Student: What is the target?

Tutor: A putative alcohol dehydrogenase from Bacteroides, possibly just one domain of it.

Student: Here is its sequence: MDTILLARFQSDYRANLLCSVLKNEGIESFKRNENSATVLAGLPGFEIEVYVFDKDYERAKEIYAEGFPDAAQ

And here is the starting antibody Fv: VH: EVQLVESGGGLVKPGGSLKLSCAASGFTFSDYGMSWVRQSPEKRLEWVATISRVRGRQYYPDSVKGRFTISRDNAKNTLYLQMSSLRSDDTAIYYCTRIDFFFLKFDYWGQGTILTVSS VL: DIVVTQSPKFMSTSAGDRVSITCKARQDTNNFLNWYQQKPGQSPKLLIYRASERNTGVPDRFTGSGSGTDFTLTISSVQSEDVADYFCQQMTLRSSTFGAGTKLELK

Folding the sequences together gives this model.
């Protein structure tokens, strides 16, 4: 598979913010609305997933951790 | 209350070196990236260094790359800027700033410390 | 680095007037465009971030607008305490560039 799940959000705003930061770093990202949160995160209801290409995953993880503190822990 | 207090400015001859400090209080220092921004006598603002919070990555514009080094001591809540090979166009007020990496903004600024580079 | 061009450089206006300051970026900023106010003798203070979000404590008369490459700071009714220099800033994780500034004075 060419893409890897980077992060999950309950907010379209936060997902779009991450995608915008990744775009500024030259990293392509893809959003997916996931109805079955129990498969990916065990969360009820609607969830927004952000994917990146596997070649960008390590850099994208660092960017995510830098701007989204909960992920760094 | 968030406070950032710069110190260490002064008069230096061209080619000289100087180290600036910024004492931080009122927040968890290690949770934030930090930057230095300078303001010229003509009031132009120029970003000169950033250090990230997660891996301590250092970023510089070409105007100072190789001459300036940003560093931090999280145990002392202190940000530093080591400057070398100083030139007259480095004359400025140097501000310490806190970065909110979630929104990409400089949300708090210190009062500044003055560097003058003159013969 | 994304160059930003700010205009006008200088503005003289009357209290109560509506004024606008523009900032143009050479490339799409993904709306990471901020505005700062610097009053005489003070350090800059954040007014607006992400093009249109007011920072805490910023009066409603300050409005940021625009997207992509073209951005505007509007003061809907200028007051005496708004005499300051105003700067736009484009920012990424790795760099930042500031506009050249706009000096706002009252007549």
């Amino acid at each position: 598979m060419d893409t890897i799940l980077l992060a999950r959000f309950q907010s379209d705003y936060r997902a779009n913010l991450l995608c915008s930061v990744l775009k500024n770093e030259g990293i392509e990202s893809f959003k997916r609305n996931e109805n079955s949160a129990t498969v990916l995160a065990g969360l009820p209801g609607f969830e927004i997933e952000v994917y990146v290409f596997d070649k960008d995953y390590e850099r994208a993880k660092e960017i995510y951790a830098e701007g989204f503190p909960d992920a760094a822990q | 209350e968030v406070q950032l207090v710069e110190s260490g400015g002064g008069l230096v001859k061209p080619g000289g070196s100087l180290k600036l400090s910024c004492a931080a209080s009122g927040f968890t220092f290690s949770d934030y990236g930090m930057s230095w921004v300078r303001q010229s006598p003509e009031k132009r603002l120029e970003w000169v260094a950033t250090i990230s919070r997660v891996r301590g990555r250092q970023y510089y514009p070409d105007s100072v790359k190789g001459r300036f080094t940003i560093s931090r001591d999280n145990a002392k809540n202190t940000l530093y800027l080591q400057m070398s090979s100083l030139r007259s166009d480095d004359t400025a007020i140097y501000y310490c700033t806190r970065i909110d990496f979630f929104f990409l903004k400089f949300d708090y600024w210190g009062q500044g410390t003055i560097l003058t580079v003159s013969s | 680095d994304i160059v930003v061009t700010q205009s006008p450089k200088f503005m003289s206006t009357s209290a109560g007037d509506r004024v606008s300051i523009t900032c143009k970026a050479r490339q799409d900023t993904n709306n990471f465009l901020n505005w700062y106010q610097q009053k005489p003798g003070q350090s800059p203070k954040l007014l607006i971030y992400r093009a249109s979000e007011r920072n805490t404590g910023v009066p409603d008369r300050f409005t940021g607008s625009g997207s992509g490459t073209d951005f505007t700071l509007t003061i809907s009714s200028v007051q005496s305490e708004d005499v300051a220099d105003y700067f736009c800033q484009q920012m990424t994780l790795r760099s930042s560039t500031f506009g050249a500034g706009t000096k706002l004075e009252l007549k």

Where is the site?

Tutor: Mainly on helices, spanning target Y13 to E25 and R59 to P69. Numbering runs sequentially along each chain, without an antibody scheme. All structures and outcomes here are computed, and no affinity is measured.

Student: Are heavy-chain Y59E and L104M a predicted improvement or regression?

Tutor: Neither; they perform on par with the start, which stays. Heavy-chain position 59 loses its faint touch on target R59, and the methionine, like the leucine, only grazes target V21.

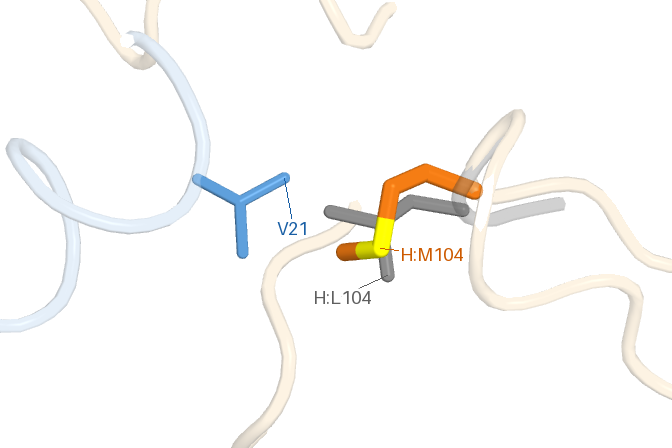
Heavy-chain L104M near target V21, with old side chains gray, new ones orange and target residues blue. Each close-up shows one of several predicted models, with close polar atoms joined by dashes; the discussion ignores those that don't recur across predictions.

Student: Do light-chain N30L and F32K improve predicted binding?

Tutor: No, it is far worse. Light-chain N30 hydrogen-bonds to target N24, and F32 lies against target L17, S20, V21 and N24. The variant has no reliable pose. A charge on that partly hydrophobic patch may be costly, but neither change is isolated.

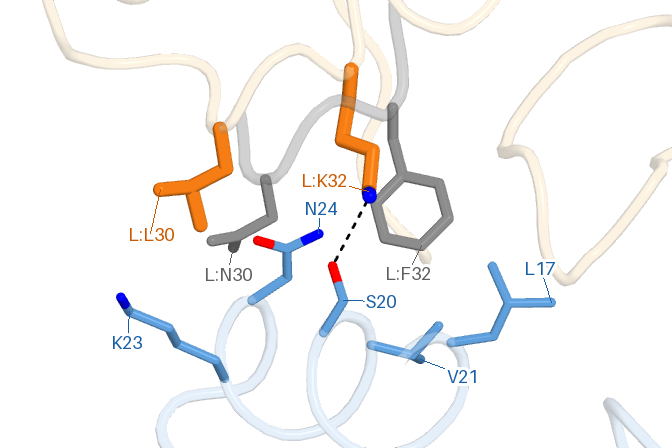
Light-chain F32K and N30L with target L17, S20, V21, K23 and N24.

Student: Does heavy-chain S52T raise, lower or preserve predicted binding?

Tutor: It raises it, becoming the best design so far. Serine hardly reaches target E66, whereas threonine rests against it. The added methyl probably fills a small gap.

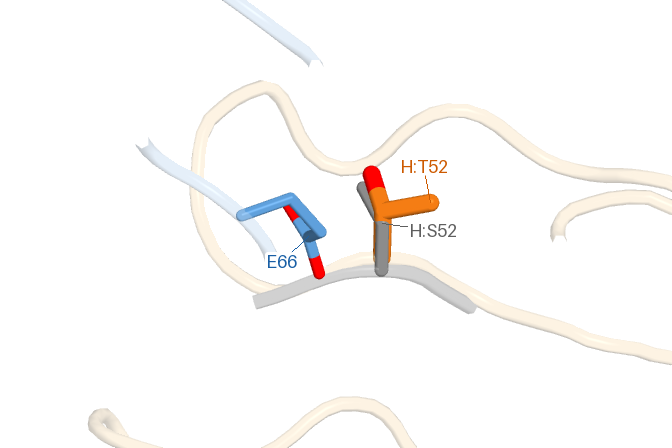
Heavy-chain S52T beside target E66.

Student: Heavy-chain Y59K with F101I: good idea or bad?

Tutor: Neither, really. Predicted binding holds steady, so neither is kept. The lysine finds no lasting partner. The isoleucine keeps phenylalanine's contact with target E66 and adds G67, suggesting a ring is dispensable here.

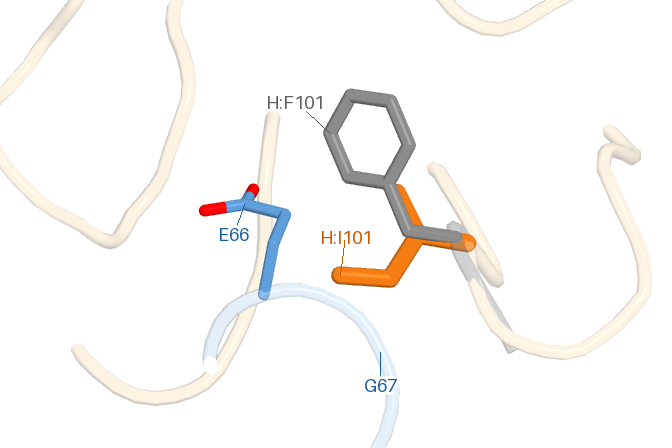
Heavy-chain F101I with target E66 and G67.

Student: Is the prediction for heavy-chain S30E with G33R better, worse or a tie?

Tutor: Better, and both carry forward. Heavy-chain position 30 makes no lasting contact either way. Where glycine skimmed target E66, arginine forms a salt bridge, despite nearing target R59's like charge. Heavy-chain F101 gains target V21, I63 and G67, while heavy-chain R53 loses hydrogen bonds. The bridge is a plausible cause, though the changes come together.

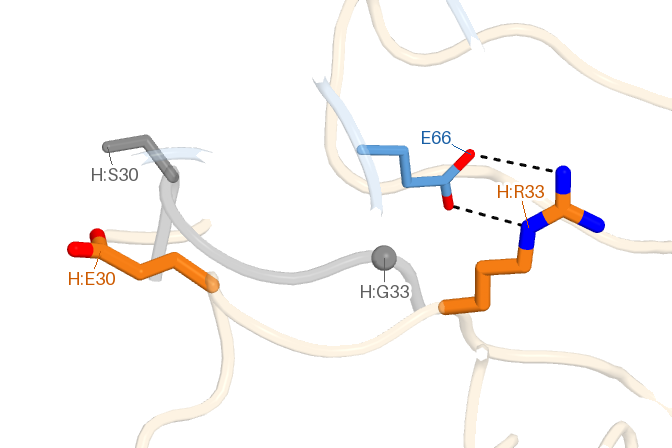
Heavy-chain G33R and S30E with target E66.

Student: Is light-chain M91Q bad news for binding?

Tutor: Yes, predicted binding suffers, so methionine stays. Both residues hydrogen-bond to target N24 through their backbone, so the contacts don't explain the loss.

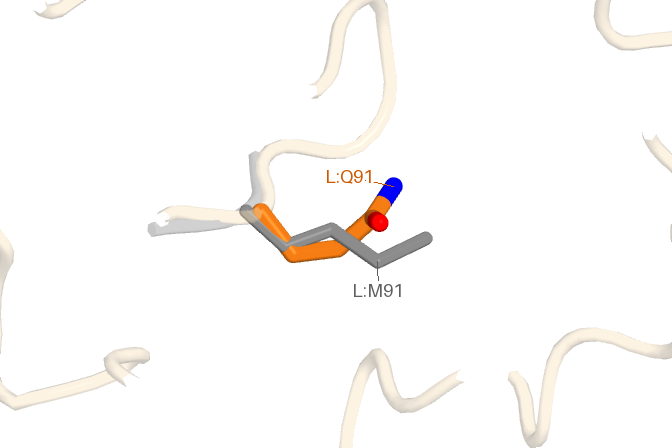
Light-chain M91Q, with no target residue close enough to draw.

Student: Do heavy-chain V54T and K105T with light-chain N30L improve on the best design so far, or regress?

Tutor: They are a predicted improvement, and all are kept. Heavy-chain position 54 lets go of target E66, and 105 remains without a steady partner. The light-chain leucine still leans on target K23 but loses asparagine's hydrogen bond to its backbone. These losses don't account for a gain.

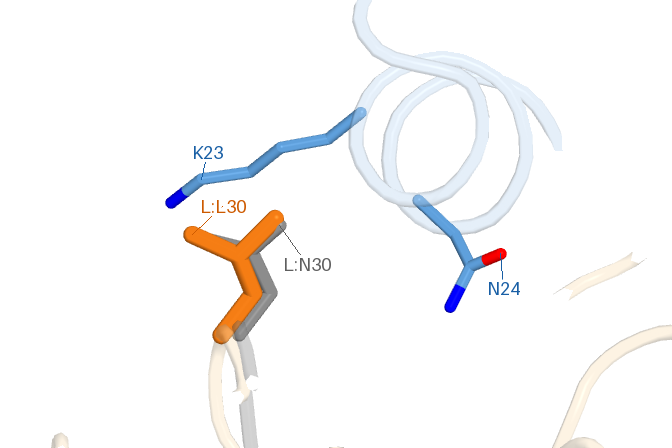
Light-chain N30L with target K23 and N24.

Student: Do heavy-chain D100A and F106D with light-chain E53Y make it bind better?

Tutor: No, predicted binding stays about the same, and they are dropped. None of these positions holds the target before or after. Elsewhere, heavy-chain Y59 gains a hydrogen bond to target R59, while some packing on target V21 and E66 disappears.

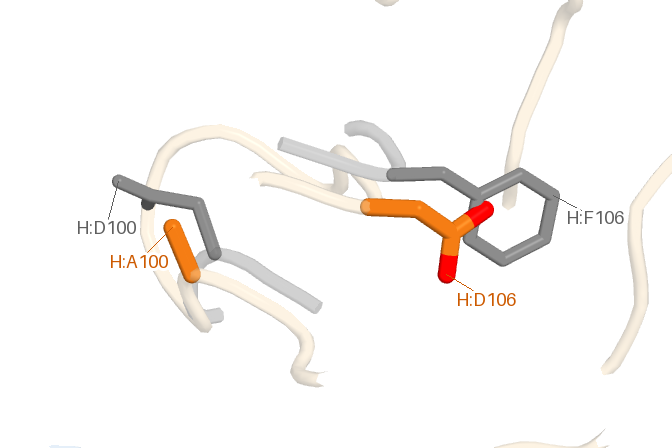
Heavy-chain D100A and F106D, with no target residue close enough to draw.

Student: Does heavy-chain F106D alone raise, lower or preserve predicted binding?

Tutor: It preserves it, and the best design so far stands. Neither residue engages the target, which may be why such a drastic swap matters so little.

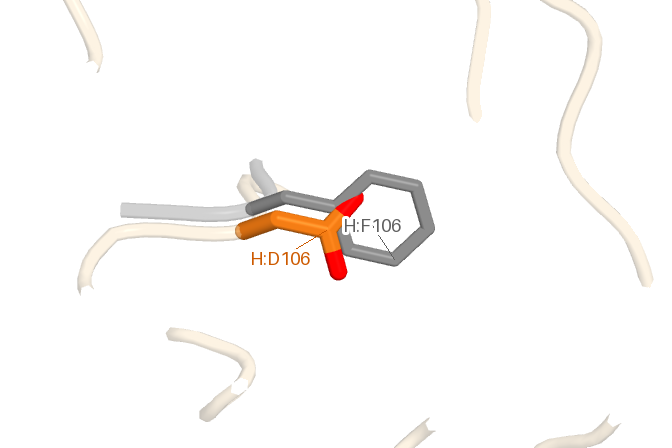
Heavy-chain F106D, with no target residue within drawing range.

Student: Is heavy-chain F102M with light-chain F32Y a good idea or a bad one?

Tutor: Bad; predicted binding drops sharply. The methionine keeps phenylalanine's contacts with target L17, V21, G67 and F68 and adds L18. The tyrosine adds hydrogen bonds to target S20 and V21, although light-chain M91 loses its bond to target N24. Added contacts need not mean a better fit; a flexible chain may fill this hydrophobic patch less well than a ring.

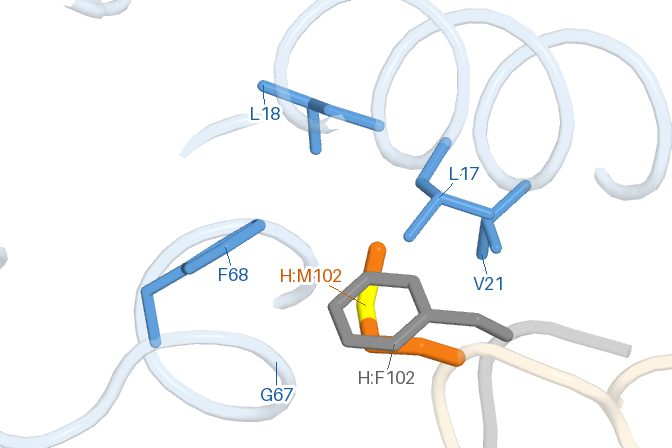
Heavy-chain F102M with target L17, L18, V21, G67 and F68.

Student: Heavy-chain R33Y with T52R: better, worse or tie?

Tutor: Far worse in the prediction, with no dependable pose. Both original residues touch target E66. Tyrosine cannot replace the salt bridge, and arginine may be too large for threonine's space; either could be responsible.

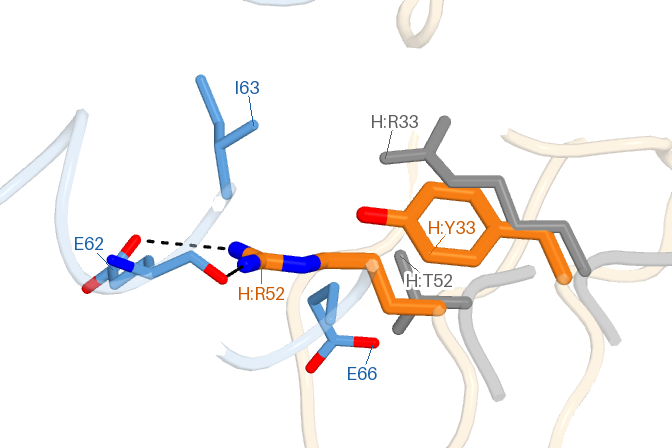
Heavy-chain R33Y and T52R with target E62, I63 and E66.

Student: Is heavy-chain E30S with light-chain F32Y and M91Q bad news?

Tutor: Yes, predicted binding falls. Heavy-chain position 30 still has no steady contact. The tyrosine hydrogen-bonds to target S20, but light-chain position 91 loses its backbone bond to target N24. M91Q is unfavorable alone, so it may contribute here.

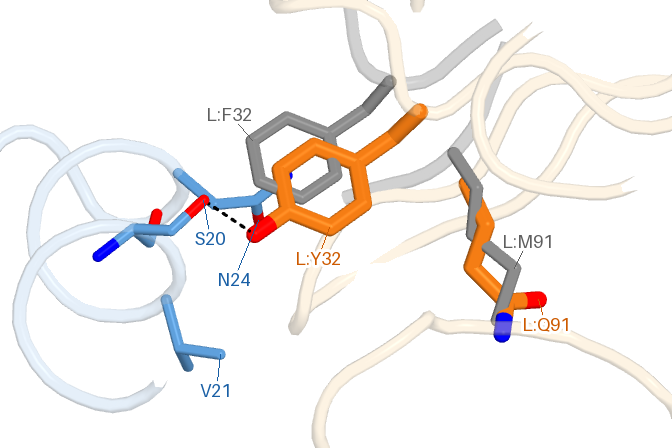
Light-chain F32Y and M91Q with target S20, V21 and N24.

Student: Are heavy-chain Y59W and light-chain L93V an improvement or a regression?

Tutor: A large predicted regression, leaving no trustworthy pose. Heavy-chain Y59 only brushes target R59, but light-chain L93 nestles against target V21, E25 and I63, with a backbone hydrogen bond to N24. Valine may be too short, though the bulky tryptophan could also interfere.

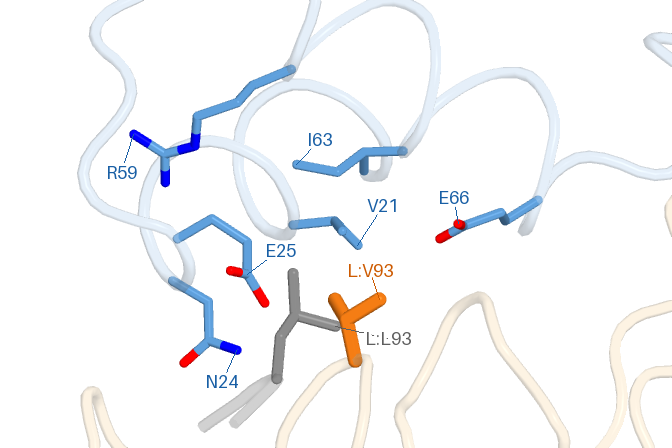
Light-chain L93V with target V21, N24, E25, R59, I63 and E66.

Student: Does heavy-chain F102L with light-chain F32Y give better predicted binding?

Tutor: No, worse. The leucine keeps target G67 and F68 but loses L17 and V21, apparently too small to span the patch. The tyrosine again hydrogen-bonds to target S20, and its share of the outcome is unclear.

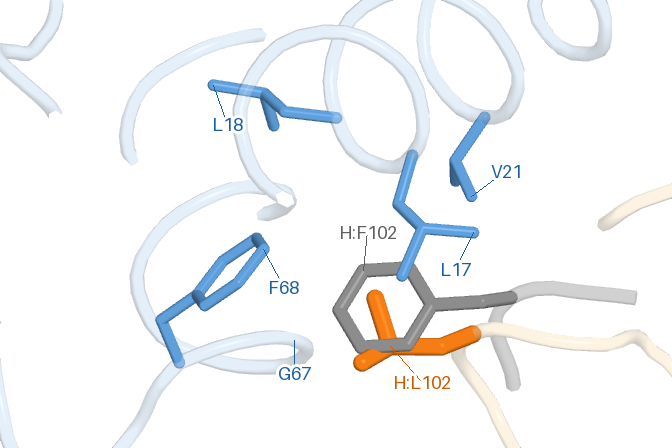
Heavy-chain F102L with target L17, L18, V21, G67 and F68.

Student: Does light-chain L93K raise, lower or preserve predicted binding?

Tutor: It lowers it greatly, and the pose becomes uncertain. This isolates the leucine's importance. Although target E25 is nearby, lysine probably brings its charge against hydrophobic target V21 and I63, close to positive R59.

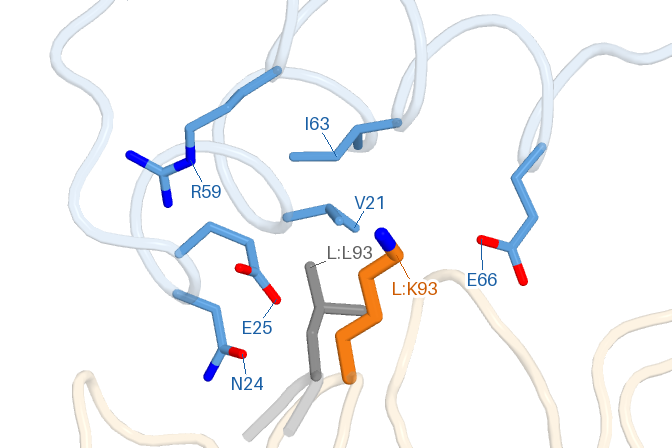
Light-chain L93K with target V21, N24, E25, R59, I63 and E66.

Student: Heavy-chain Y59R and F102L with light-chain L30E: good idea or bad?

Tutor: Bad; predicted binding drops steeply. The glutamate gains a salt bridge to target K23. However, the new arginine faces the like charge of target R59, and heavy-chain position 102 again loses target L17 and V21. Repulsion and poorer packing may both contribute.

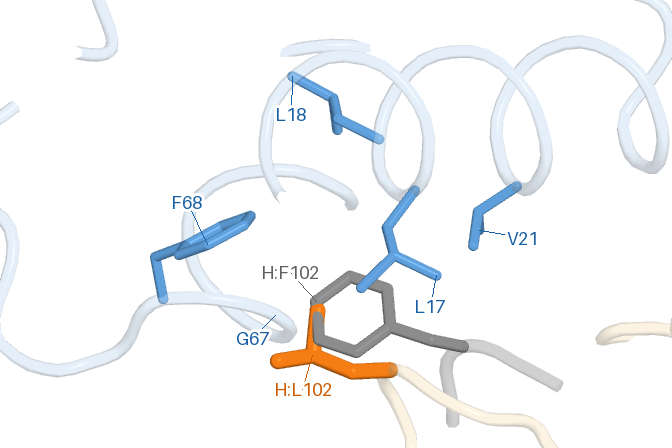
Heavy-chain F102L beside target L17, L18, V21, G67 and F68.

Student: Which design is best overall?

Tutor: The one carrying heavy-chain S30E, G33R, S52T, V54T and K105T with light-chain N30L. It is predicted to bind far better than the start, with a confidently modelled interface.

Its sequence is: VH: EVQLVESGGGLVKPGGSLKLSCAASGFTFEDYRMSWVRQSPEKRLEWVATITRTRGRQYYPDSVKGRFTISRDNAKNTLYLQMSSLRSDDTAIYYCTRIDFFFLTFDYWGQGTILTVSS VL: DIVVTQSPKFMSTSAGDRVSITCKARQDTLNFLNWYQQKPGQSPKLLIYRASERNTGVPDRFTGSGSGTDFTLTISSVQSEDVADYFCQQMTLRSSTFGAGTKLELK

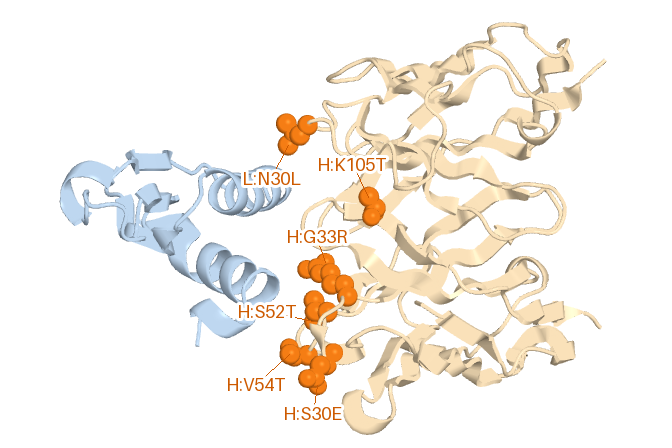
The final complex, with the target pale blue, the binder pale orange and side chains that differ from the start as orange spheres.

Student: What does this target want from a binder?

Tutor: The predictions favor hydrophobic side chains over target L17, V21, I63 and F68, supplied by heavy-chain F101, F102 and F103 and light-chain L93. Around them, they favor arginines facing acids: heavy-chain R33 with target E66, heavy-chain R57 with target E62, and light-chain R94 with target E25, though none is tested alone. Single changes support the small, branched heavy-chain T52 against target E66, along with light-chain M91 and L93.

They disfavor lysine at light-chain 93 and glutamine at light-chain 91. Every variant replacing heavy-chain F102 or light-chain F32 also fares worse, always alongside other changes, so the cautious choice is to keep both phenylalanines and avoid trading their packing for extra polar contacts.